Researcher: Which surface of the Clostridium HicA toxin, part of a toxin-antitoxin pair, does this 94-residue minibinder cover?

The target is MGQCERLYEKIKSNTKDVKFEDIDKLLINYGGFIKREGKGSHFVYKHPKLKGIQDYVTIPRARPVKKVYILKALRLFEQVMNF

The starting binder is SEEREKRRLRRRIIRLLRRLMRRAGGISRREARRIVRKARRALSKLSLRDLRSFAQLVRDRLELAIEDGKSPRDSLNVVLDGIDLIMEDAEARE

Modeller: Its third and fourth helices lie across the target's strands, neighboring loops and part of a helix. That surface mixes basic residues, such as R36, K39 and K72, with nonpolar or aromatic ones, such as V44, I53 and Y56. All structures and outcomes here come from computation, not from experiment. Each variant is made from the parent, the best design so far, and compared with it.

Researcher: What happens with D74W, V78L and D89Y together?

Modeller: The variant comes out far behind in the prediction. In the parent, binder D74 hydrogen-bonds to target H42, V78 rests against target Y56 and T58, and D89 has no stable partner. The variant cannot be placed reliably, and no single mutation can be blamed.

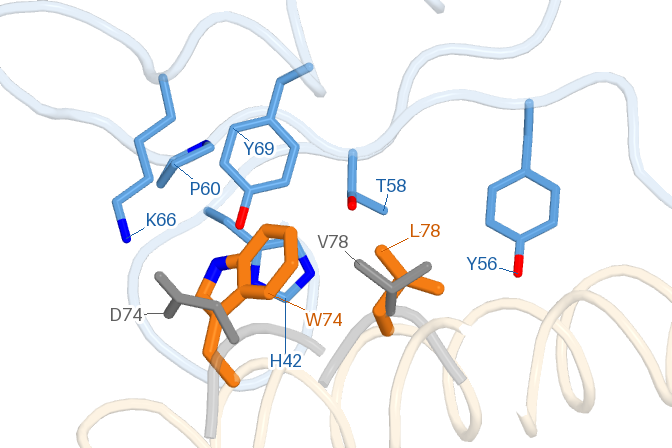
V78L and D74W near target H42, Y56 and T58, with old side chains gray, new ones orange and target residues blue. Here and below, any dashes link polar atoms that lie close in one sampled model; the discussion ignores those that don't recur across predictions.

Researcher: And L46Q, S53E and D74A?

Modeller: That set is inferior by the score. It replaces side chains that hydrogen-bond to target Q54 and H42, along with a leucine grazing target I53. Those losses may matter, but the new arrangement is too uncertain to tell.

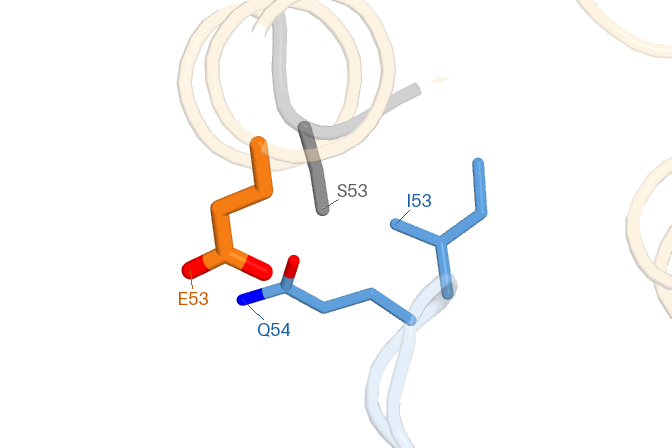
S53E beside target I53 and Q54.

Researcher: What does E88D do alone?

Modeller: It comes out level, so the parent stays. The shorter acid keeps the salt bridge to target R36, suggesting that either length serves here.

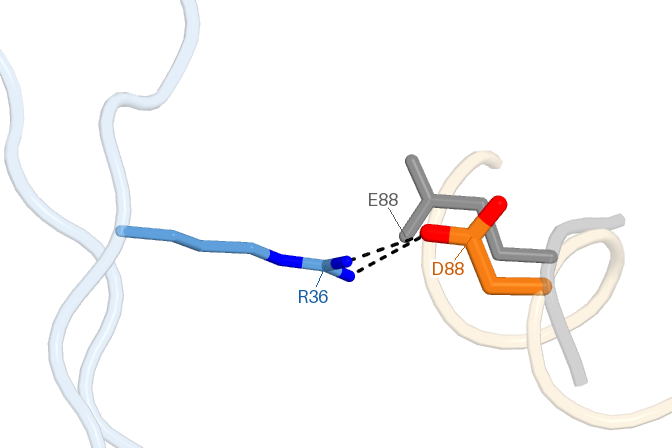
E88D beside target R36.

Researcher: How about D68S, in the third helix?

Modeller: It is computed to be favorable and is carried forward. The aspartate's salt bridge to target K66 goes, and serine finds no steady partner. Elsewhere, target H42 trades binder D74 for D81, and binder R61 no longer sits near the like charge of target K72. The benefit may therefore be indirect.

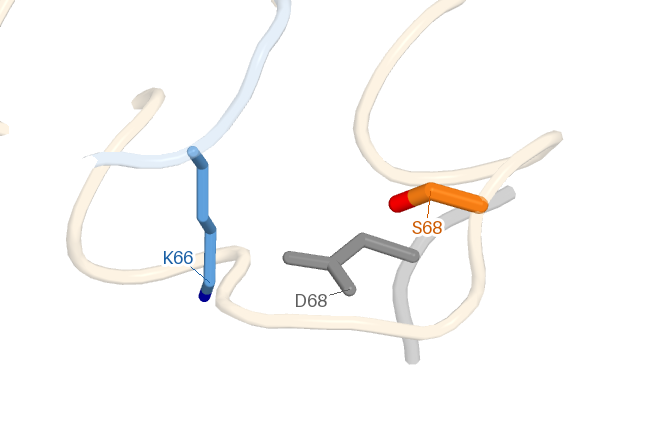
D68S with target K66.

Researcher: What about D50I, in the same helix?

Modeller: It is far inferior by the score. The aspartate only brushes target I53, and the isoleucine variant has no dependable placement, so the contacts leave this unexplained.

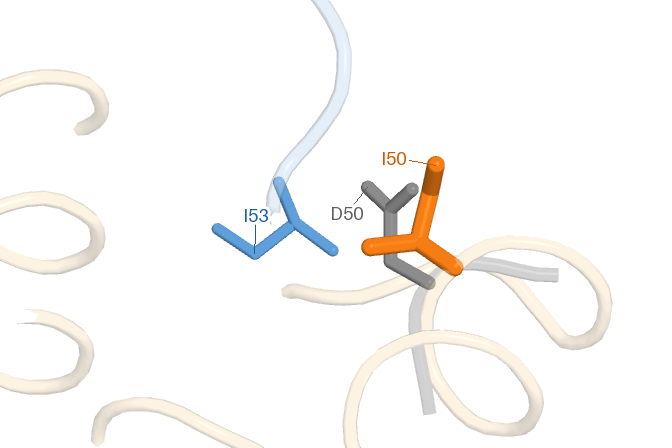
D50I next to target I53.

Researcher: How do L46F, L57K and E88N fare?

Modeller: Together they are computed to be strongly unfavorable, with no trustworthy pose. Binder L57 normally lies against target Q54 and Y56. Lysine would bring charge into that packing, and asparagine at 88 cannot form the salt bridge to target R36, though neither effect is isolated.

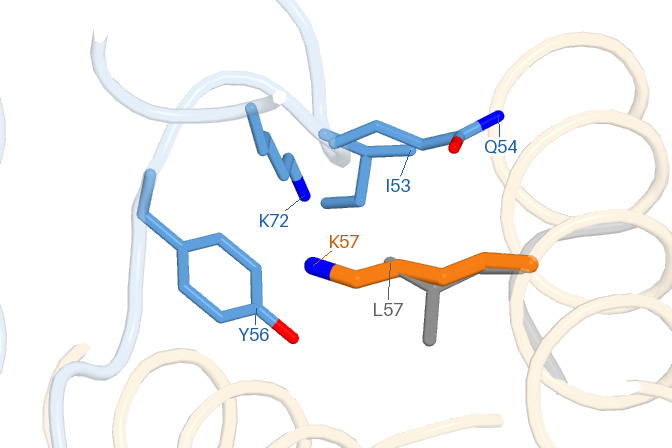
L57K overlaid on the parent's pose, near target I53, Q54, Y56 and K72.

Researcher: And L57F with L64A and E88A?

Modeller: This variant falls far behind in the prediction. Its position on the target is unresolved. A ring at 57 might crowd target Y56, while the alanines remove side chains that meet target V68 and R36.

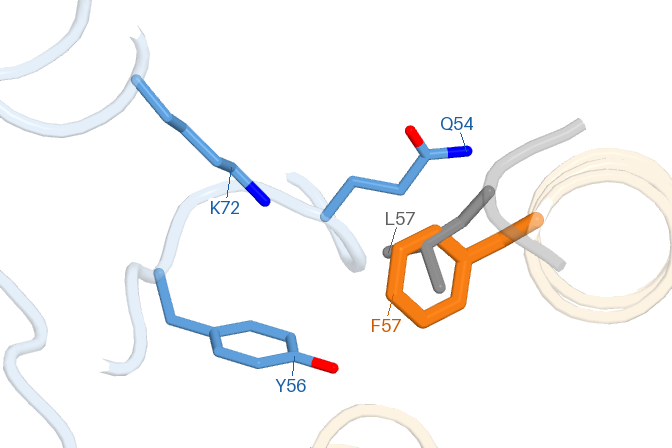
L57F with target Q54, Y56 and K72.

Researcher: What follows from D81N, in the fourth helix?

Modeller: It is inferior by the score. The aspartate hydrogen-bonds to target H42 and T58, whereas asparagine bonds to the backbone of target K39 and packs nearby. A negative charge may suit this basic neighborhood better than a neutral amide.

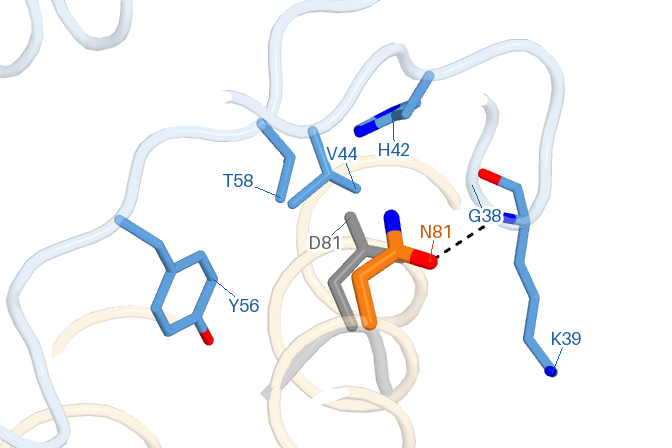
D81N among target G38, K39, H42, V44 and T58.

Researcher: What about L57H by itself?

Modeller: It is computed to be very unfavorable. Histidine still touches target Q54, but exchanges leucine's packing against target Y56 for a hydrogen bond. A polar bond seems a poor substitute for nonpolar cover on that ring.

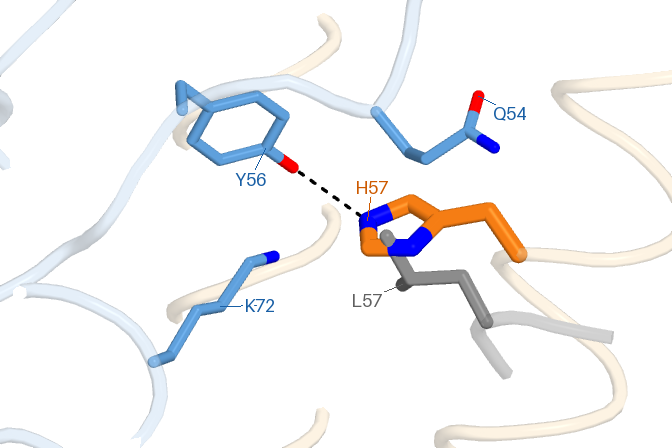
L57H beside target Q54, Y56 and K72.

Researcher: And V78Y, in the fourth helix?

Modeller: It comes out ahead in the prediction and joins D68S in the parent. Tyrosine keeps valine's packing against target Y56 and T58, and its backbone still bonds to Y56. It adds hydrogen bonds to target K72 and the backbone of Y56. The larger side chain plausibly fills this site better.

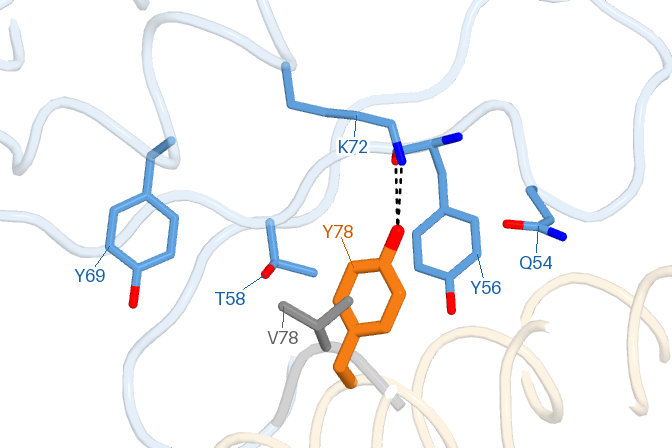
V78Y among target Y56, T58, Y69 and K72.

Researcher: What do R59A, R61N and S71G do?

Modeller: The combination is superior by the score, and all three are kept. None of these positions has a steady target contact before or after. However, binder G69 gains a backbone hydrogen bond to target K66, and binder K70 and D74 engage target Y69, while binder S53 loses a bond to target Q54. Glycine may let the loop settle, or shedding arginines may suit a basic target; the contributions cannot be separated.

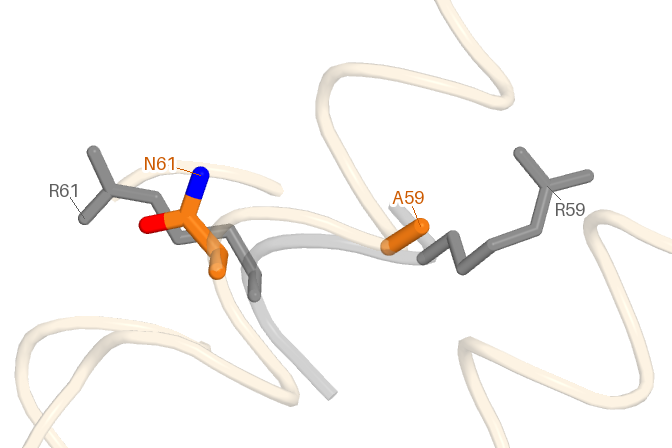
R59A and R61N, with no target residue close enough to draw.

Researcher: How about S53M, S68E and Y78K?

Modeller: They land far behind in the prediction, with no credible pose. All three parent residues touch the target, at I53, V68 and Y56 among other places. Lysine at 78 would remove a ring and put positive charge near target K72, which is one possible cause.

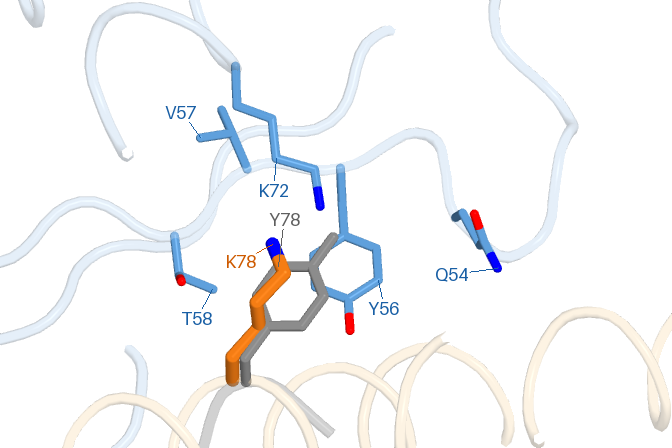
Y78K near target Y56, T58 and K72.

Researcher: What does N77F change?

Modeller: It is about even by the score and is not kept. Asparagine touches target K39, and phenylalanine extends to target G40 and H42. However, the binder's loop loses its contacts with target K66 and Y69, perhaps offsetting that gain.

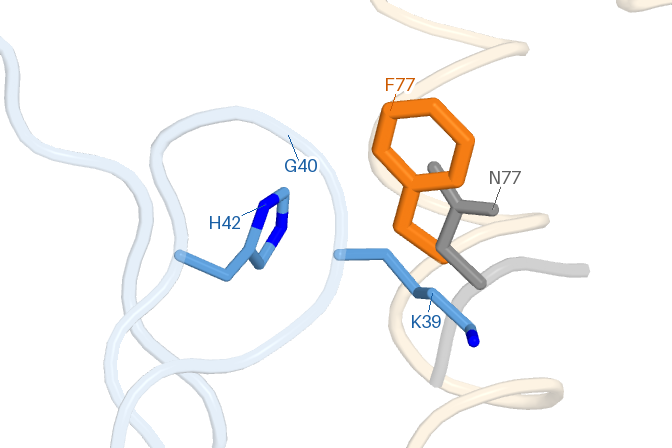
N77F beside target K39, G40 and H42.

Researcher: And L46R, in a binder loop?

Modeller: It is computed to be highly unfavorable. Arginine packs against target I53, which leucine only grazes, but binder S53 loses that same partner and binder D74 loses its bond to target Y69. Added positive charge may also be costly.

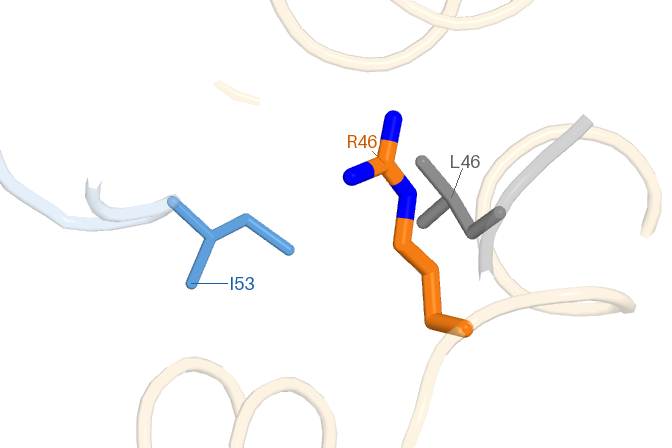
L46R next to target I53.

Researcher: What if L46R comes with R23E and S75M?

Modeller: That variant is far inferior by the score too. Position 23 stays out of contact, the arginine skims target I53, and the methionine just reaches target Y69. Loop contacts with target K66 and Y69 disappear. Given its effect alone, L46R could account for the drop.

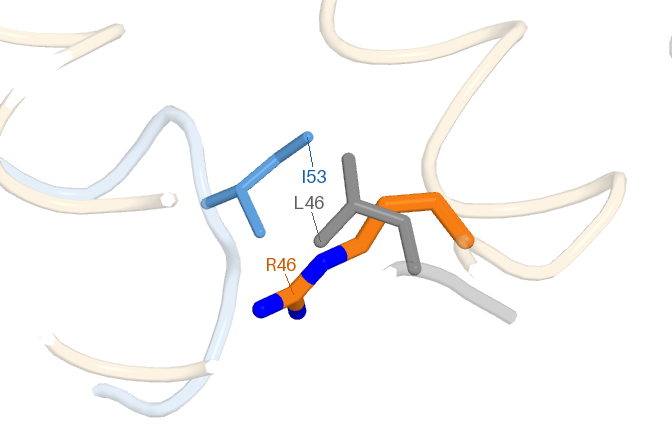
L46R in the combined variant, with target I53.

Researcher: What about reversing the earlier mutation, with S68D?

Modeller: It is computed to be neutral, and serine stays. In this parent, serine touches target V68; aspartate has no lasting contact and does not recover its salt bridge to target K66. Serine's earlier advantage apparently depends on its surroundings.

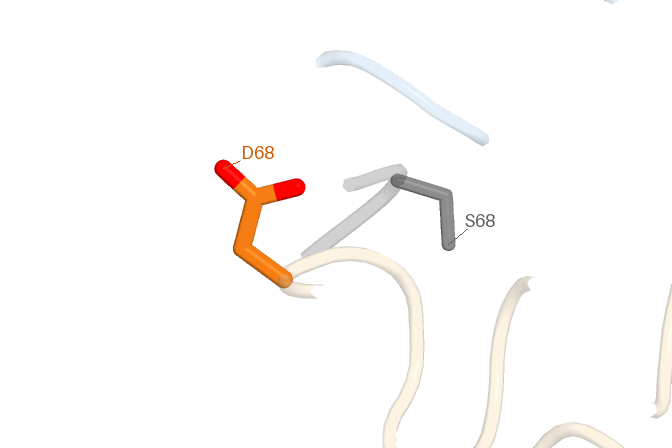
S68D with the parent overlaid on the new pose and no target residue near enough to draw.

Researcher: How do K70L, N77T and G82F come out?

Modeller: Far behind in the prediction, and without a reliable placement. In the parent, these positions meet target Y69, K39 and Y56, respectively. Binder G82 bonds to that last residue through its backbone, so a bulky ring may not fit, although the other mutations could contribute.

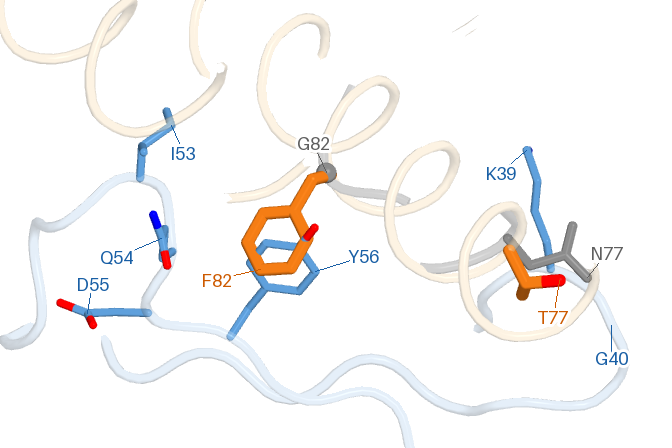
G82F and N77T overlaid on the parent's pose, near target K39, G40, I53 and Y56.

Researcher: What happens with Y78H?

Modeller: It roughly ties by the score, so tyrosine remains. Histidine preserves the packing against target Y56 and T58 and hydrogen-bonds to T58, while the bonds to target K72 and the Y56 backbone go. A ring with a polar group may matter more than any particular bond.

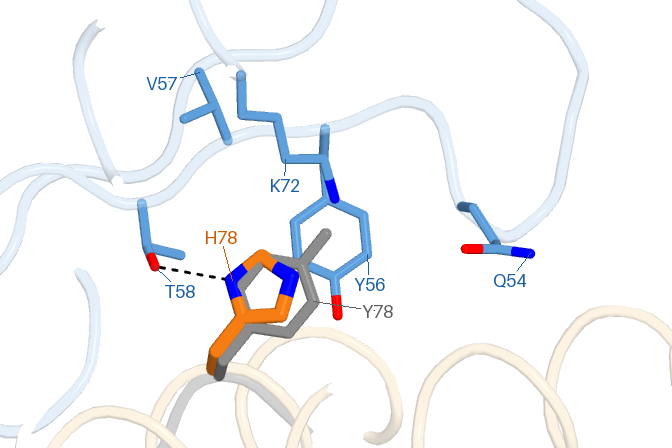
Y78H among target Y56, T58 and K72.

Researcher: And D74H?

Modeller: It is computed to be unfavorable. Aspartate hydrogen-bonds to target Y69, whereas histidine bonds to target H42 and the T58 backbone and packs more widely, reaching target P60. Yet binder G69 and K70 lose their contacts, which, along with the lost negative charge, may outweigh the local gains.

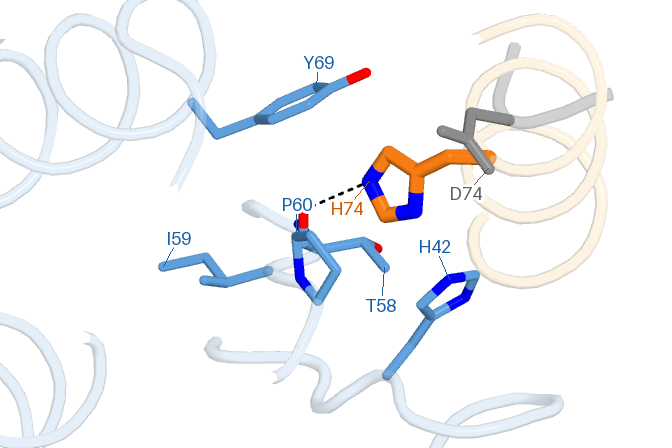
D74H among target H42, T58, P60 and Y69.

Researcher: Which design stands best overall?

Modeller: The one carrying R59A, R61N, D68S, S71G and V78Y, which comes out far ahead of the start in the prediction and has a confidently modelled interface.

Its sequence is SEEREKRRLRRRIIRLLRRLMRRAGGISRREARRIVRKARRALSKLSLRDLRSFAQLVADNLELAIESGKGPRDSLNYVLDGIDLIMEDAEARE

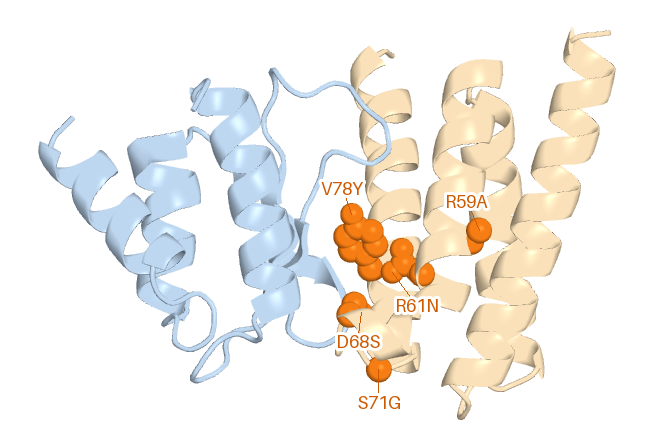
The whole final complex, with the target pale blue, the binder pale orange and side chains that differ from the start as orange spheres.

Researcher: What does this target want from a binder?

Modeller: The predictions favor close packing around target Y56, supplied by binder L57, L85 and a polar ring at 78, either tyrosine or histidine, with glycine alongside at 82. Binder S53 and I86 cover target I53. Acids suit the basic surroundings: binder D81 and D84 meet target K39, and either acid at 88 pairs with target R36. Binder G69, K70 and D74 extend the interface to target K66 and Y69.

The predictions argue against histidine at binder positions 57 and 74, arginine at 46, isoleucine at 50 and asparagine at 81. Bulk at 82 and lysine at 78 are suspect, though only from combined mutations. Extra contacts at one position need not improve predicted binding when others are lost elsewhere.